Target: FeoA-like domain-containing protein (ferrous iron transporter) from unclassified Acidobacteriota.

Target sequence: MVPLAFVESGSEVEILDFRCGGKCSCRLRELGIVKGCRYLVSTGAKNGPFILSDGETRIGIGAGIAMKVLVREVACG

Starting nanobody, numbered sequentially along the chain: QVKLQESGGGLVQPGESLTLSCAVSVRDLSLYNVGWYRQAPGKQREMVASIRSDGTINYLDSVKGRFTVSRDNTKNTVKLQMNSLKPEDTAIYYCNAGREFPDLSVEYWGQGTQVTVSS

Predicted starting complex, target first:
Amino acid sequence: MVPLAFVESGSEVEILDFRCGGKCSCRLRELGIVKGCRYLVSTGAKNGPFILSDGETRIGIGAGIAMKVLVREVACG
Amino acid sequence: QVKLQESGGGLVQPGESLTLSCAVSVRDLSLYNVGWYRQAPGKQREMVASIRSDGTINYLDSVKGRFTVSRDNTKNTVKLQMNSLKPEDTAIYYCNAGREFPDLSVEYWGQGTQVTVSS
């Protein structure tokens, strides 16, 4: 379990938890970012944005939120 | 989970009309920038029509006057009325919805619907 901010570009991750306030967690859920969902991670810069994509959804996350979104890396295949 | 579902595509003759519809599974569509994009084979995807959350509407120059984009925030639908269709309008049409916050942005795409105008 690691913050999204530490994930390498090109990795696939699964959302495990959010360590932000209830308002932050509710907004993420409303926008379709929920625990158990898997995304491909990409980033163009060391401080973000961190791009999560699953083919239909593209989510840009700033460094602050990326430190509070906890993920696990999913093995390829 | 936010989903976009396009419908209304098909095969038509030049000069005919089609109405595309997109169902958007969100709580409040008025908060989103919405729009229609298209992609013909071998070409890059291009914006056709958009409605920003503030109500501003933009069109690709080549469709101005022929296409009309609208949204119904009570039914959570976005529509594209396409009149005077031409063979060059042939493409897969995609519905798009997006929203931006200071530290967060989201963008959603539908699966696309094929529009074919005979030559």
């Amino acid at each position: 379990m690691v913050p999204l901010a530490f994930v390498e570009s090109g990795s696939e991750v699964e959302i495990l938890d959010f360590r932000c306030g209830g308002k932050c967690s509710c907004r993420l859920r409303e926008l379709g970012i929920v625990k158990g969902c898997r995304y491909l991670v990409s980033t163009g810069a060391k401080n973000g944005p961190f791009i999560l994509s699953d083919g239909e959804t593209r989510i840009g996350i700033g460094a602050g939120i990326a430190m509070k979104v906890l993920v696990r890396e999913v093995a390829c295949g | 989970q936010v989903k976009l579902q396009e419908s209304g595509g098909g095969l038509v003759q030049p000069g005919e009309s089609l109405t595309l519809s997109c169902a958007v599974s969100v709580r409040d569509l008025s908060l989103y920038n919405v729009g229609w994009y298209r992609q013909a084979p071998g070409k890059q995807r291009e914006m056709v029509a958009s409605i920003r959350s503030d109500g501003t509407i933009n069109y690709l120059d080549s469709v101005k006057g022929r296409f009309t984009v609208s949204r119904d925030n009570t039914k959570n639908t976005v529509k594209l009325q396409m009149n005077s269709l031409k063979p060059e309008d042939t493409a897969i049409y995609y519905c798009n919805a997006g929203r931006e916050f200071p530290d967060l942005s989201v963008e959603y795409w539908g699966q696309g619907t094929q529009v074919t105008v005979s030559s």

All structures and effects on binding here were predicted by computation, and none was measured.

## Variant 1

Against the target, the S105->T/V106->T form was predicted to perform worse than the starting template. In CDR3, T105 kept the backbone hydrogen bond to target G60, and T106 still touched target L31 and I59. Binder L104 traded target R27 for I61. A hydroxyl may have suited the hydrophobic surroundings of position 106 poorly, though neither replacement was tested alone.

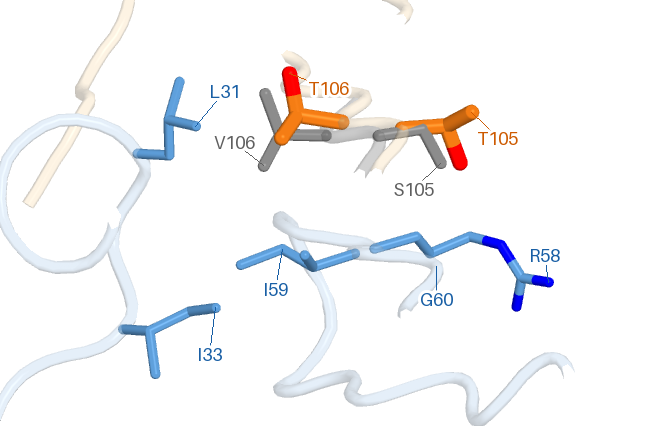
S105->T/V106->T beside target L31, I59 and G60, with old side chains in gray, new ones in orange and target residues in blue. Only one of the repeated predictions is pictured each time, with dashes for its possible hydrogen bonds; only those that persist from model to model count as bonds in the text.

## Variant 2

For E100->R/V106->A, the modelled interface bound better, and this became the template. CDR3 position 100 had no steady contact before or after. The smaller A106 kept target L31 and gave up I59, which binder Y108 picked up, while binder L104 shifted from target L31 toward I61 and I65. Alanine may have let its neighbors settle, but the charge reversal at 100 could also have contributed.

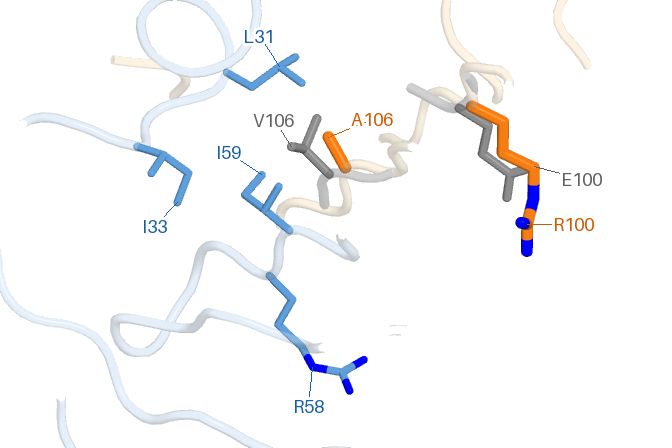
E100->R/V106->A, with target L31, I33, R58 and I59.

## Variant 3

The L104->W/Y108->T variant was expected to bind far less tightly than the template, and had no reliable pose. L104 had nestled among target R27, L28, I61 and I65. Y108 had hydrogen-bonded to the backbone of target L31 and lain against strand residues T57 and I59. Tryptophan was perhaps too bulky for the first site, and threonine too short for the second.

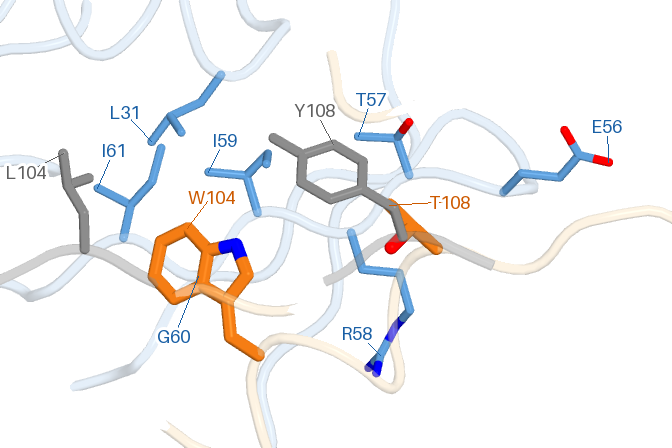
L104->W/Y108->T laid onto the template's pose, near target L31, T57, I59 and I61.

## Variant 4

The R27->H/Y32->W form outperformed the template in the prediction and took its place. Neither CDR1 position had made steady contact, and binder H27 still made none, but W32 reached L31 on the target's helix. Binder R99 and L104 also gained that leucine, L104 added target I33, and Y108 lost target I59. The larger ring plausibly extended the hydrophobic cover over target L31, although H27 could have helped indirectly.

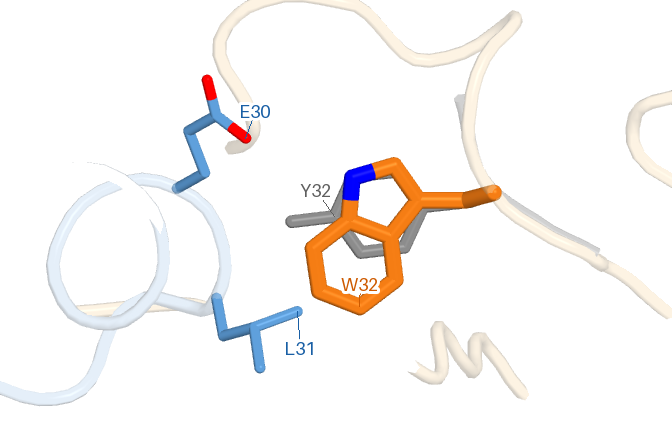
Y32->W beside target E30 and L31, with the old binder laid onto the new pose.

## Variant 5

With S105->D/Y108->M, computed binding was much worse. D105 preserved the backbone bond to target G60. M108 still touched target T57 but, lacking tyrosine's hydroxyl, lost the hydrogen bond to the target L31 backbone. Binder R99 lost both target L31 and the salt bridge to target E30 that it had in the template, and L104 lost target I33. A salt bridge gained between binder E107 and target R58 evidently did not compensate.

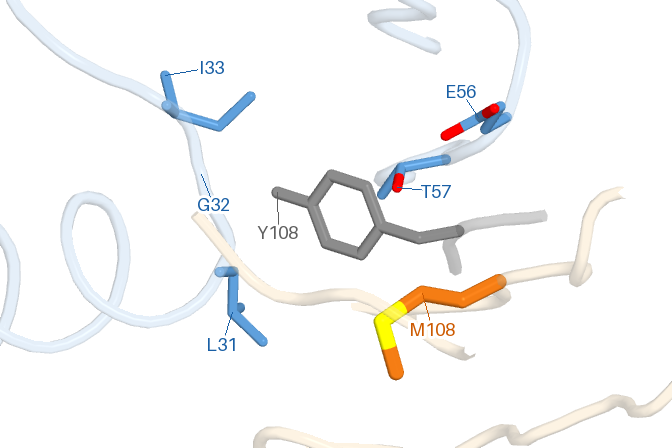
Y108->M, with target L31, G32, I33 and T57.

## Variant 6

The prediction suggested that L104->I/E107->D may well bind less tightly than the template. D107 retained the backbone bond to target R58. I104 stayed against target L28, L31, I33 and I61, but exchanged R27 for I65. Isoleucine is as hydrophobic as leucine but branches nearer the backbone, so shape may have mattered, as may the shorter acid at 107.

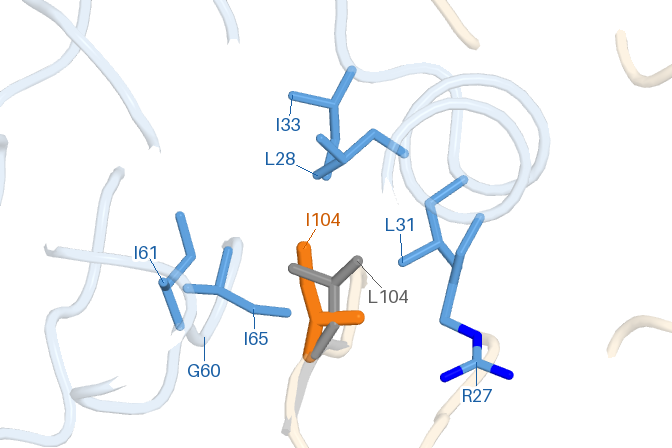
L104->I among target R27, L28, L31, I33, I61 and I65.

## Variant 7

Against the target, D103->A/L104->K fared far worse than the template in the model, with no dependable placement. D103 had formed a backbone bond to target G62 and rested against I65. L104 had filled the hydrophobic patch between the target's helix and strand, where burying a charged lysine would probably be costly.

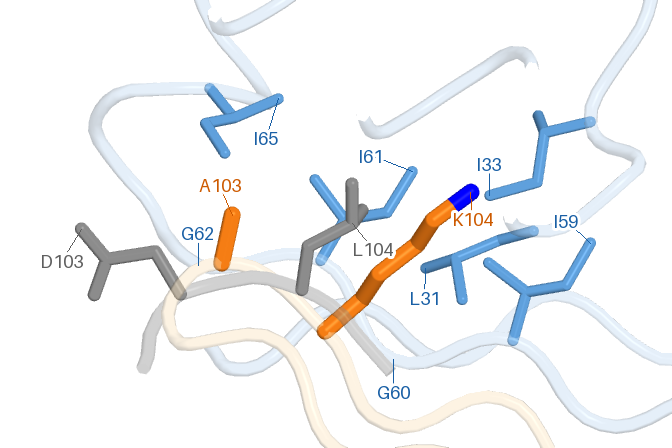
D103->A/L104->K laid onto the template's pose, near target L31, I61, G62 and I65.

## Variant 8

For binder L31->D/V34->G, the predicted interface bound much worse, and the nanobody took a different pose. Neither CDR1 residue touched the target steadily before or after, so their contacts did not explain the result. Removing hydrophobic side chains here may have disturbed the support for CDR1 and its W32.

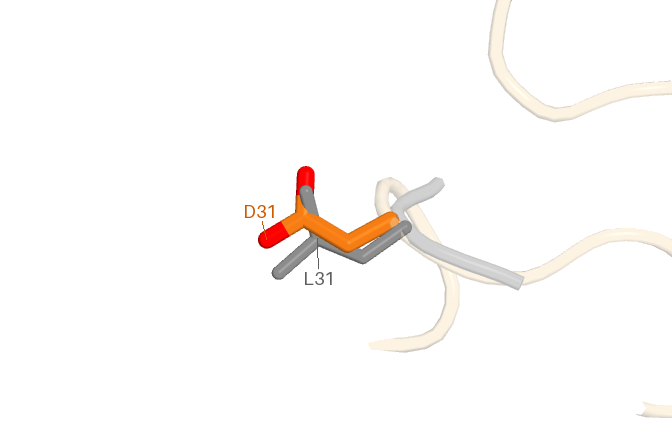
Binder L31->D, with the old binder laid onto the new pose and no target residue close enough to draw.

## Variant 9

The N58->T/S105->Y variant was expected to bind about as tightly as the template, which was retained. Binder position 58, in CDR2, made no steady contact in either form. Y105 kept the backbone bond to target G60 and added packing against I59 and G60, while binder L104 lost target I33. Since a main-chain bond needs no particular side chain, there was apparently room for a ring here, though with no net benefit.

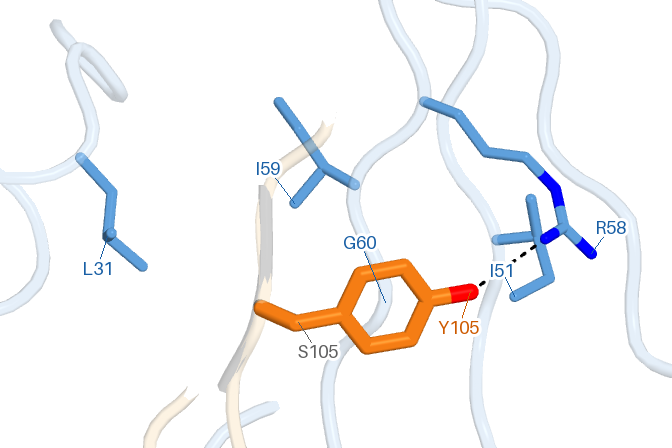
S105->Y alongside target R58, I59 and G60.

## Variant 10

The F101->L/L104->I form was predicted to perform worse than the template. F101 had covered R27 and L31 on the target's helix, whereas the smaller L101 reached only R27. I104 lost target R27 and I61 and gained I65. Binder Y108 picked up packing on target L31, but R99 lost its salt bridge to target E30. Both variants containing I104 thus lost its contact with target R27 and fell behind, suggesting that leucine fitted better.

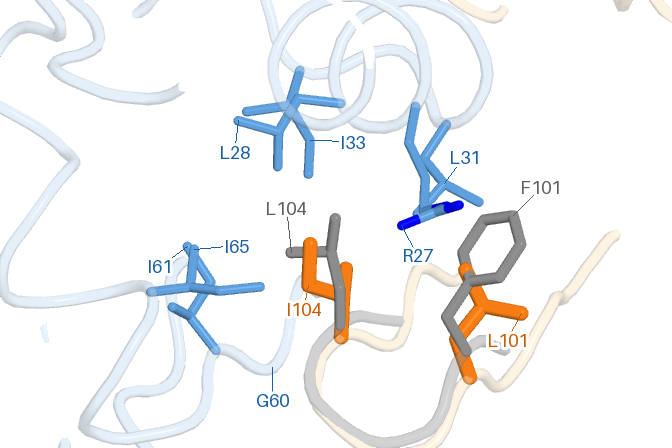
F101->L/L104->I, with target R27, L28, L31, I61 and I65.

## Variant 11

With R99->T/P102->V, modelled binding was far worse and the pose was uncertain. R99 had paired its charge with target E30 and laid its long side chain against target L31, a double role for which threonine was poorly equipped. P102 had made no steady contact, but replacing it could have loosened the CDR3 loop.

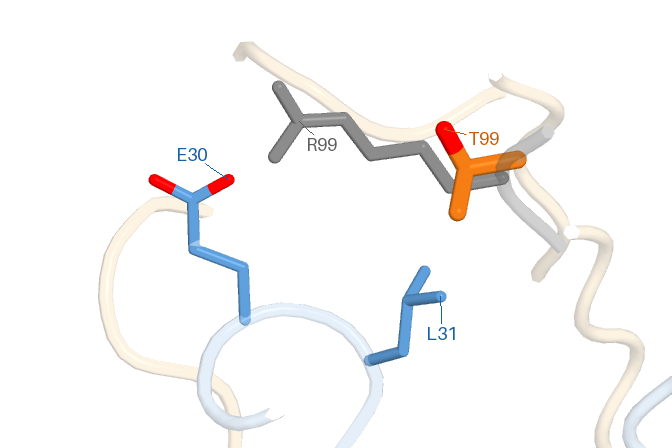
R99->T next to target E30 and L31.

## Variant 12

The R99->Y/D103->L variant was predicted to bind far less tightly, and no trustworthy complex emerged. Tyrosine offered bulk but no positive charge for target E30. Leucine could in principle have kept the backbone bond to target G62 and suited the nearby I65, so any harm at 103 may have come from losing an aspartate that shaped the loop.

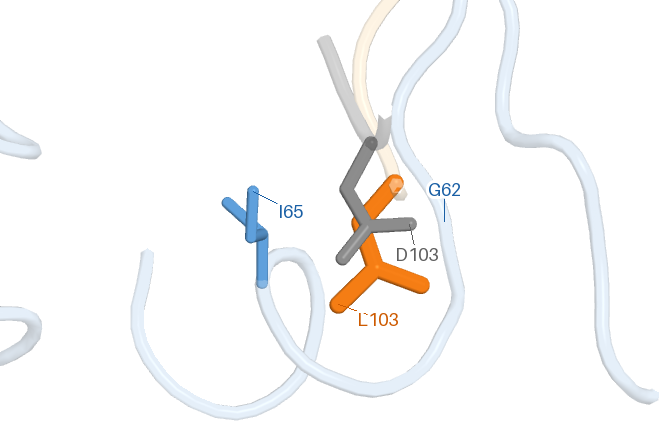
D103->L beside target G62 and I65.

## Variant 13

Against the target, F101->E/Y108->P did much worse than the template in the prediction and could not be placed with confidence. Glutamate put a charge where phenylalanine had covered target L31, on the helix that also carried the acidic E30. Proline removed the tyrosine that had bonded to the target's backbone, and may also have distorted the stretch of CDR3 running along the target's strand.

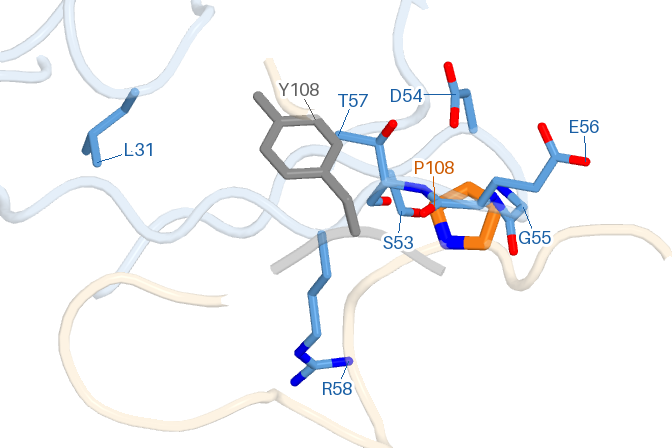
Y108->P laid onto the template's pose, near target L31, E56, T57 and R58.

## Variant 14

For A106->D/E107->G, the computed interface bound far worse and had no well-defined arrangement. A106 had touched target L31, likely a poor neighbor for a carboxylate. E107 had bonded to target R58 through its backbone. Glycine could still do that, but its flexibility may have weakened the strand pairing.

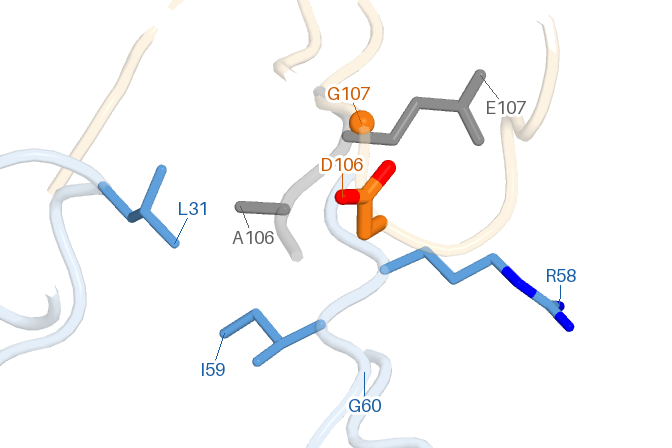
A106->D/E107->G laid onto the template's pose, near target L31, R58, I59 and G60.

## Variant 15

Binder V34->G/D54->G was expected to hold the target much less tightly, with no convincing pose. These CDR1 and CDR2 residues had made no steady contacts, so the interface offered no direct explanation. G34 had also featured in variant 8, hinting that the valine supported the nanobody's own fold.

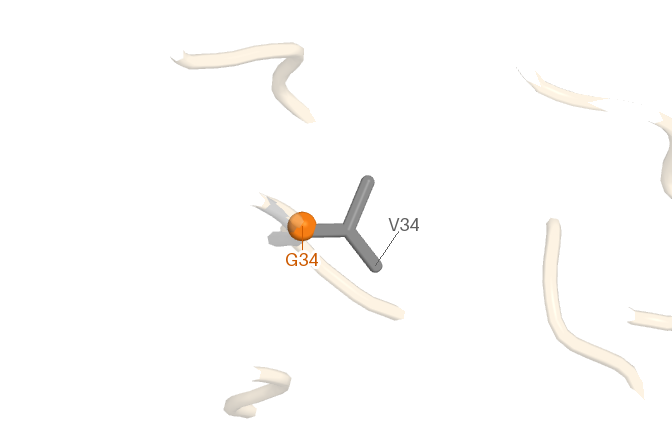
Binder V34->G laid onto the template's pose, with no target residue close enough to draw.

## Variant 16

The D103->L/A106->G form performed far worse than the template in the model, and its position on the target was unresolved. The replacements removed the aspartate beside target G62 and I65 and the methyl group against target L31. Although valine to alanine had been part of an improvement, glycine may have left position 106 too flexible and with nothing to pack.

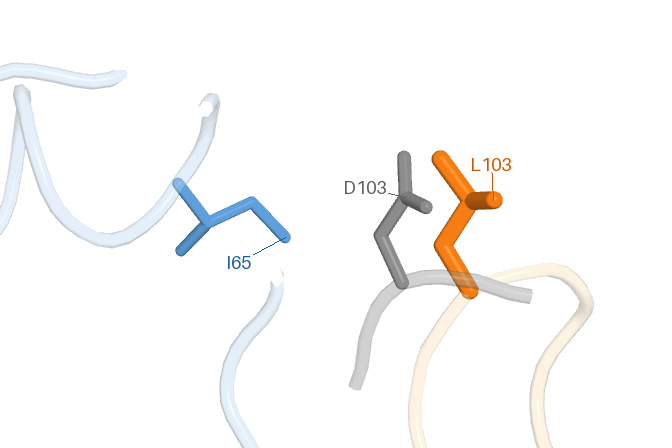
D103->L laid onto the template's pose, beside target I65.

## Variant 17

With F101->Y/A106->G, predicted binding was much worse, and no credible pose was found. Both original residues had touched target L31, and F101 had also covered target R27. Tyrosine kept the ring and added only a hydroxyl, so suspicion fell on the glycine shared with variant 16, although the effects could not be separated.

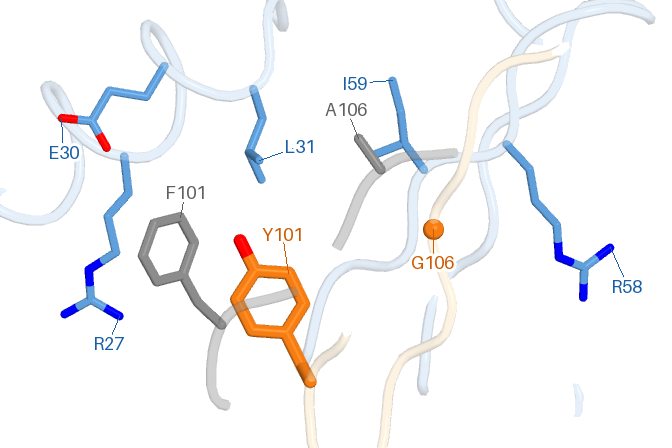
F101->Y/A106->G laid onto the template's pose, near target R27, E30, L31 and I59.

## Variant 18

The R99->N/Y108->S variant was computed to bind far less tightly than the template. N99 still touched target L31 but lost the salt bridge to E30. S108 touched and hydrogen-bonded to target T57, without reaching the L31 backbone. Binder L31 gained contact with target E30. The short polar side chains apparently could not substitute for the reach of arginine and tyrosine.

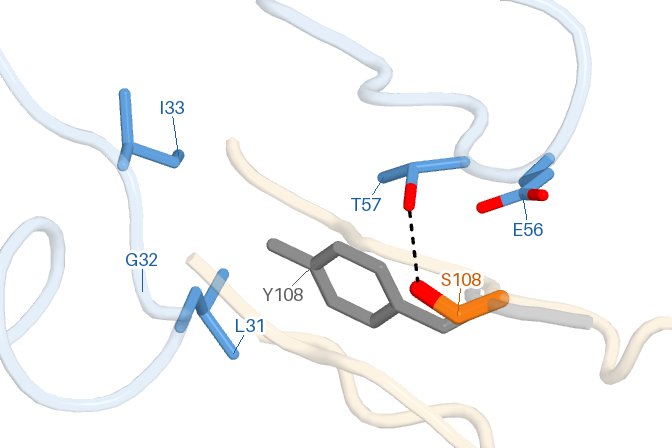
Y108->S, with target L31, G32, E56 and T57.

## Variant 19

Against the target, W32->Y/R99->H was predicted to perform far worse than the template, and yielded no reliable complex. Both original residues had lain against target L31. Tyrosine at 32 had made no steady contact in earlier designs, and histidine, shorter than arginine and mostly neutral, was an unlikely partner for target E30.

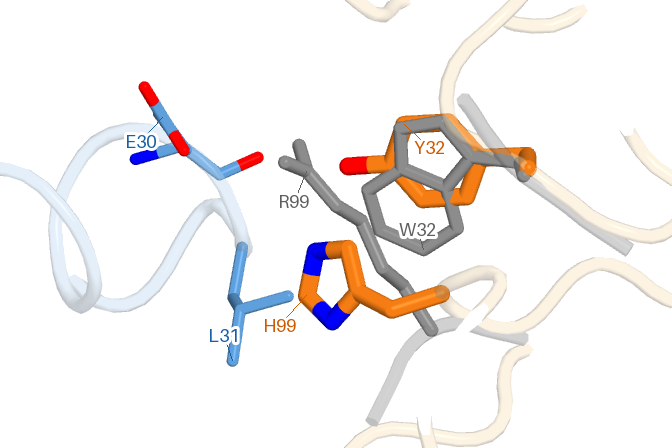
W32->Y/R99->H laid onto the template's pose, beside target E30 and L31.

## The resulting design

The best design was variant 4, carrying R27->H/Y32->W/E100->R/V106->A. It was predicted to bind far better than the starting nanobody, with moderate confidence in the modelled interface.

Final sequence: QVKLQESGGGLVQPGESLTLSCAVSVHDLSLWNVGWYRQAPGKQREMVASIRSDGTINYLDSVKGRFTVSRDNTKNTVKLQMNSLKPEDTAIYYCNAGRRFPDLSAEYWGQGTQVTVSS

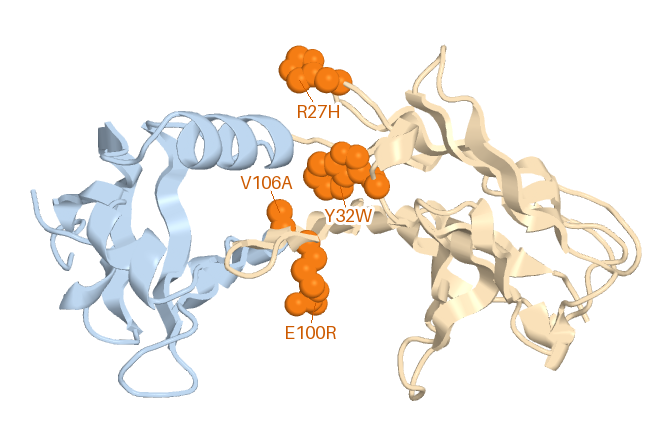
The final complex, with the target in pale blue, the binder in pale orange and side chains that differ from the start as orange spheres.

## What the target wanted

The predictions favored a CDR3 running along the target's strand, with backbone bonds from binder D103, S105, E107 and framework W109 to target G62, G60, R58 and E56, respectively. Framework Q111 also hydrogen-bonded to target E56. Beside this pairing, they favored hydrophobic cover for target L31: a large aromatic at binder 32, phenylalanine at 101, a small alanine at 106, and leucine at 104, which also reached target R27, L28, I33 and I61. Arginine at 99 supplied a long positive partner for target E30, and tyrosine at 108 spanned from target T57 to the L31 backbone. Position 105 could accommodate a ring.

Replacements always came in pairs, so preferences at single positions remained inferences. The predictions argued against charges at binder 101, 104 or 106, bulkier or differently branched residues at 104, glycine at 34, 106 or 107, and giving up R99, D103 or Y108.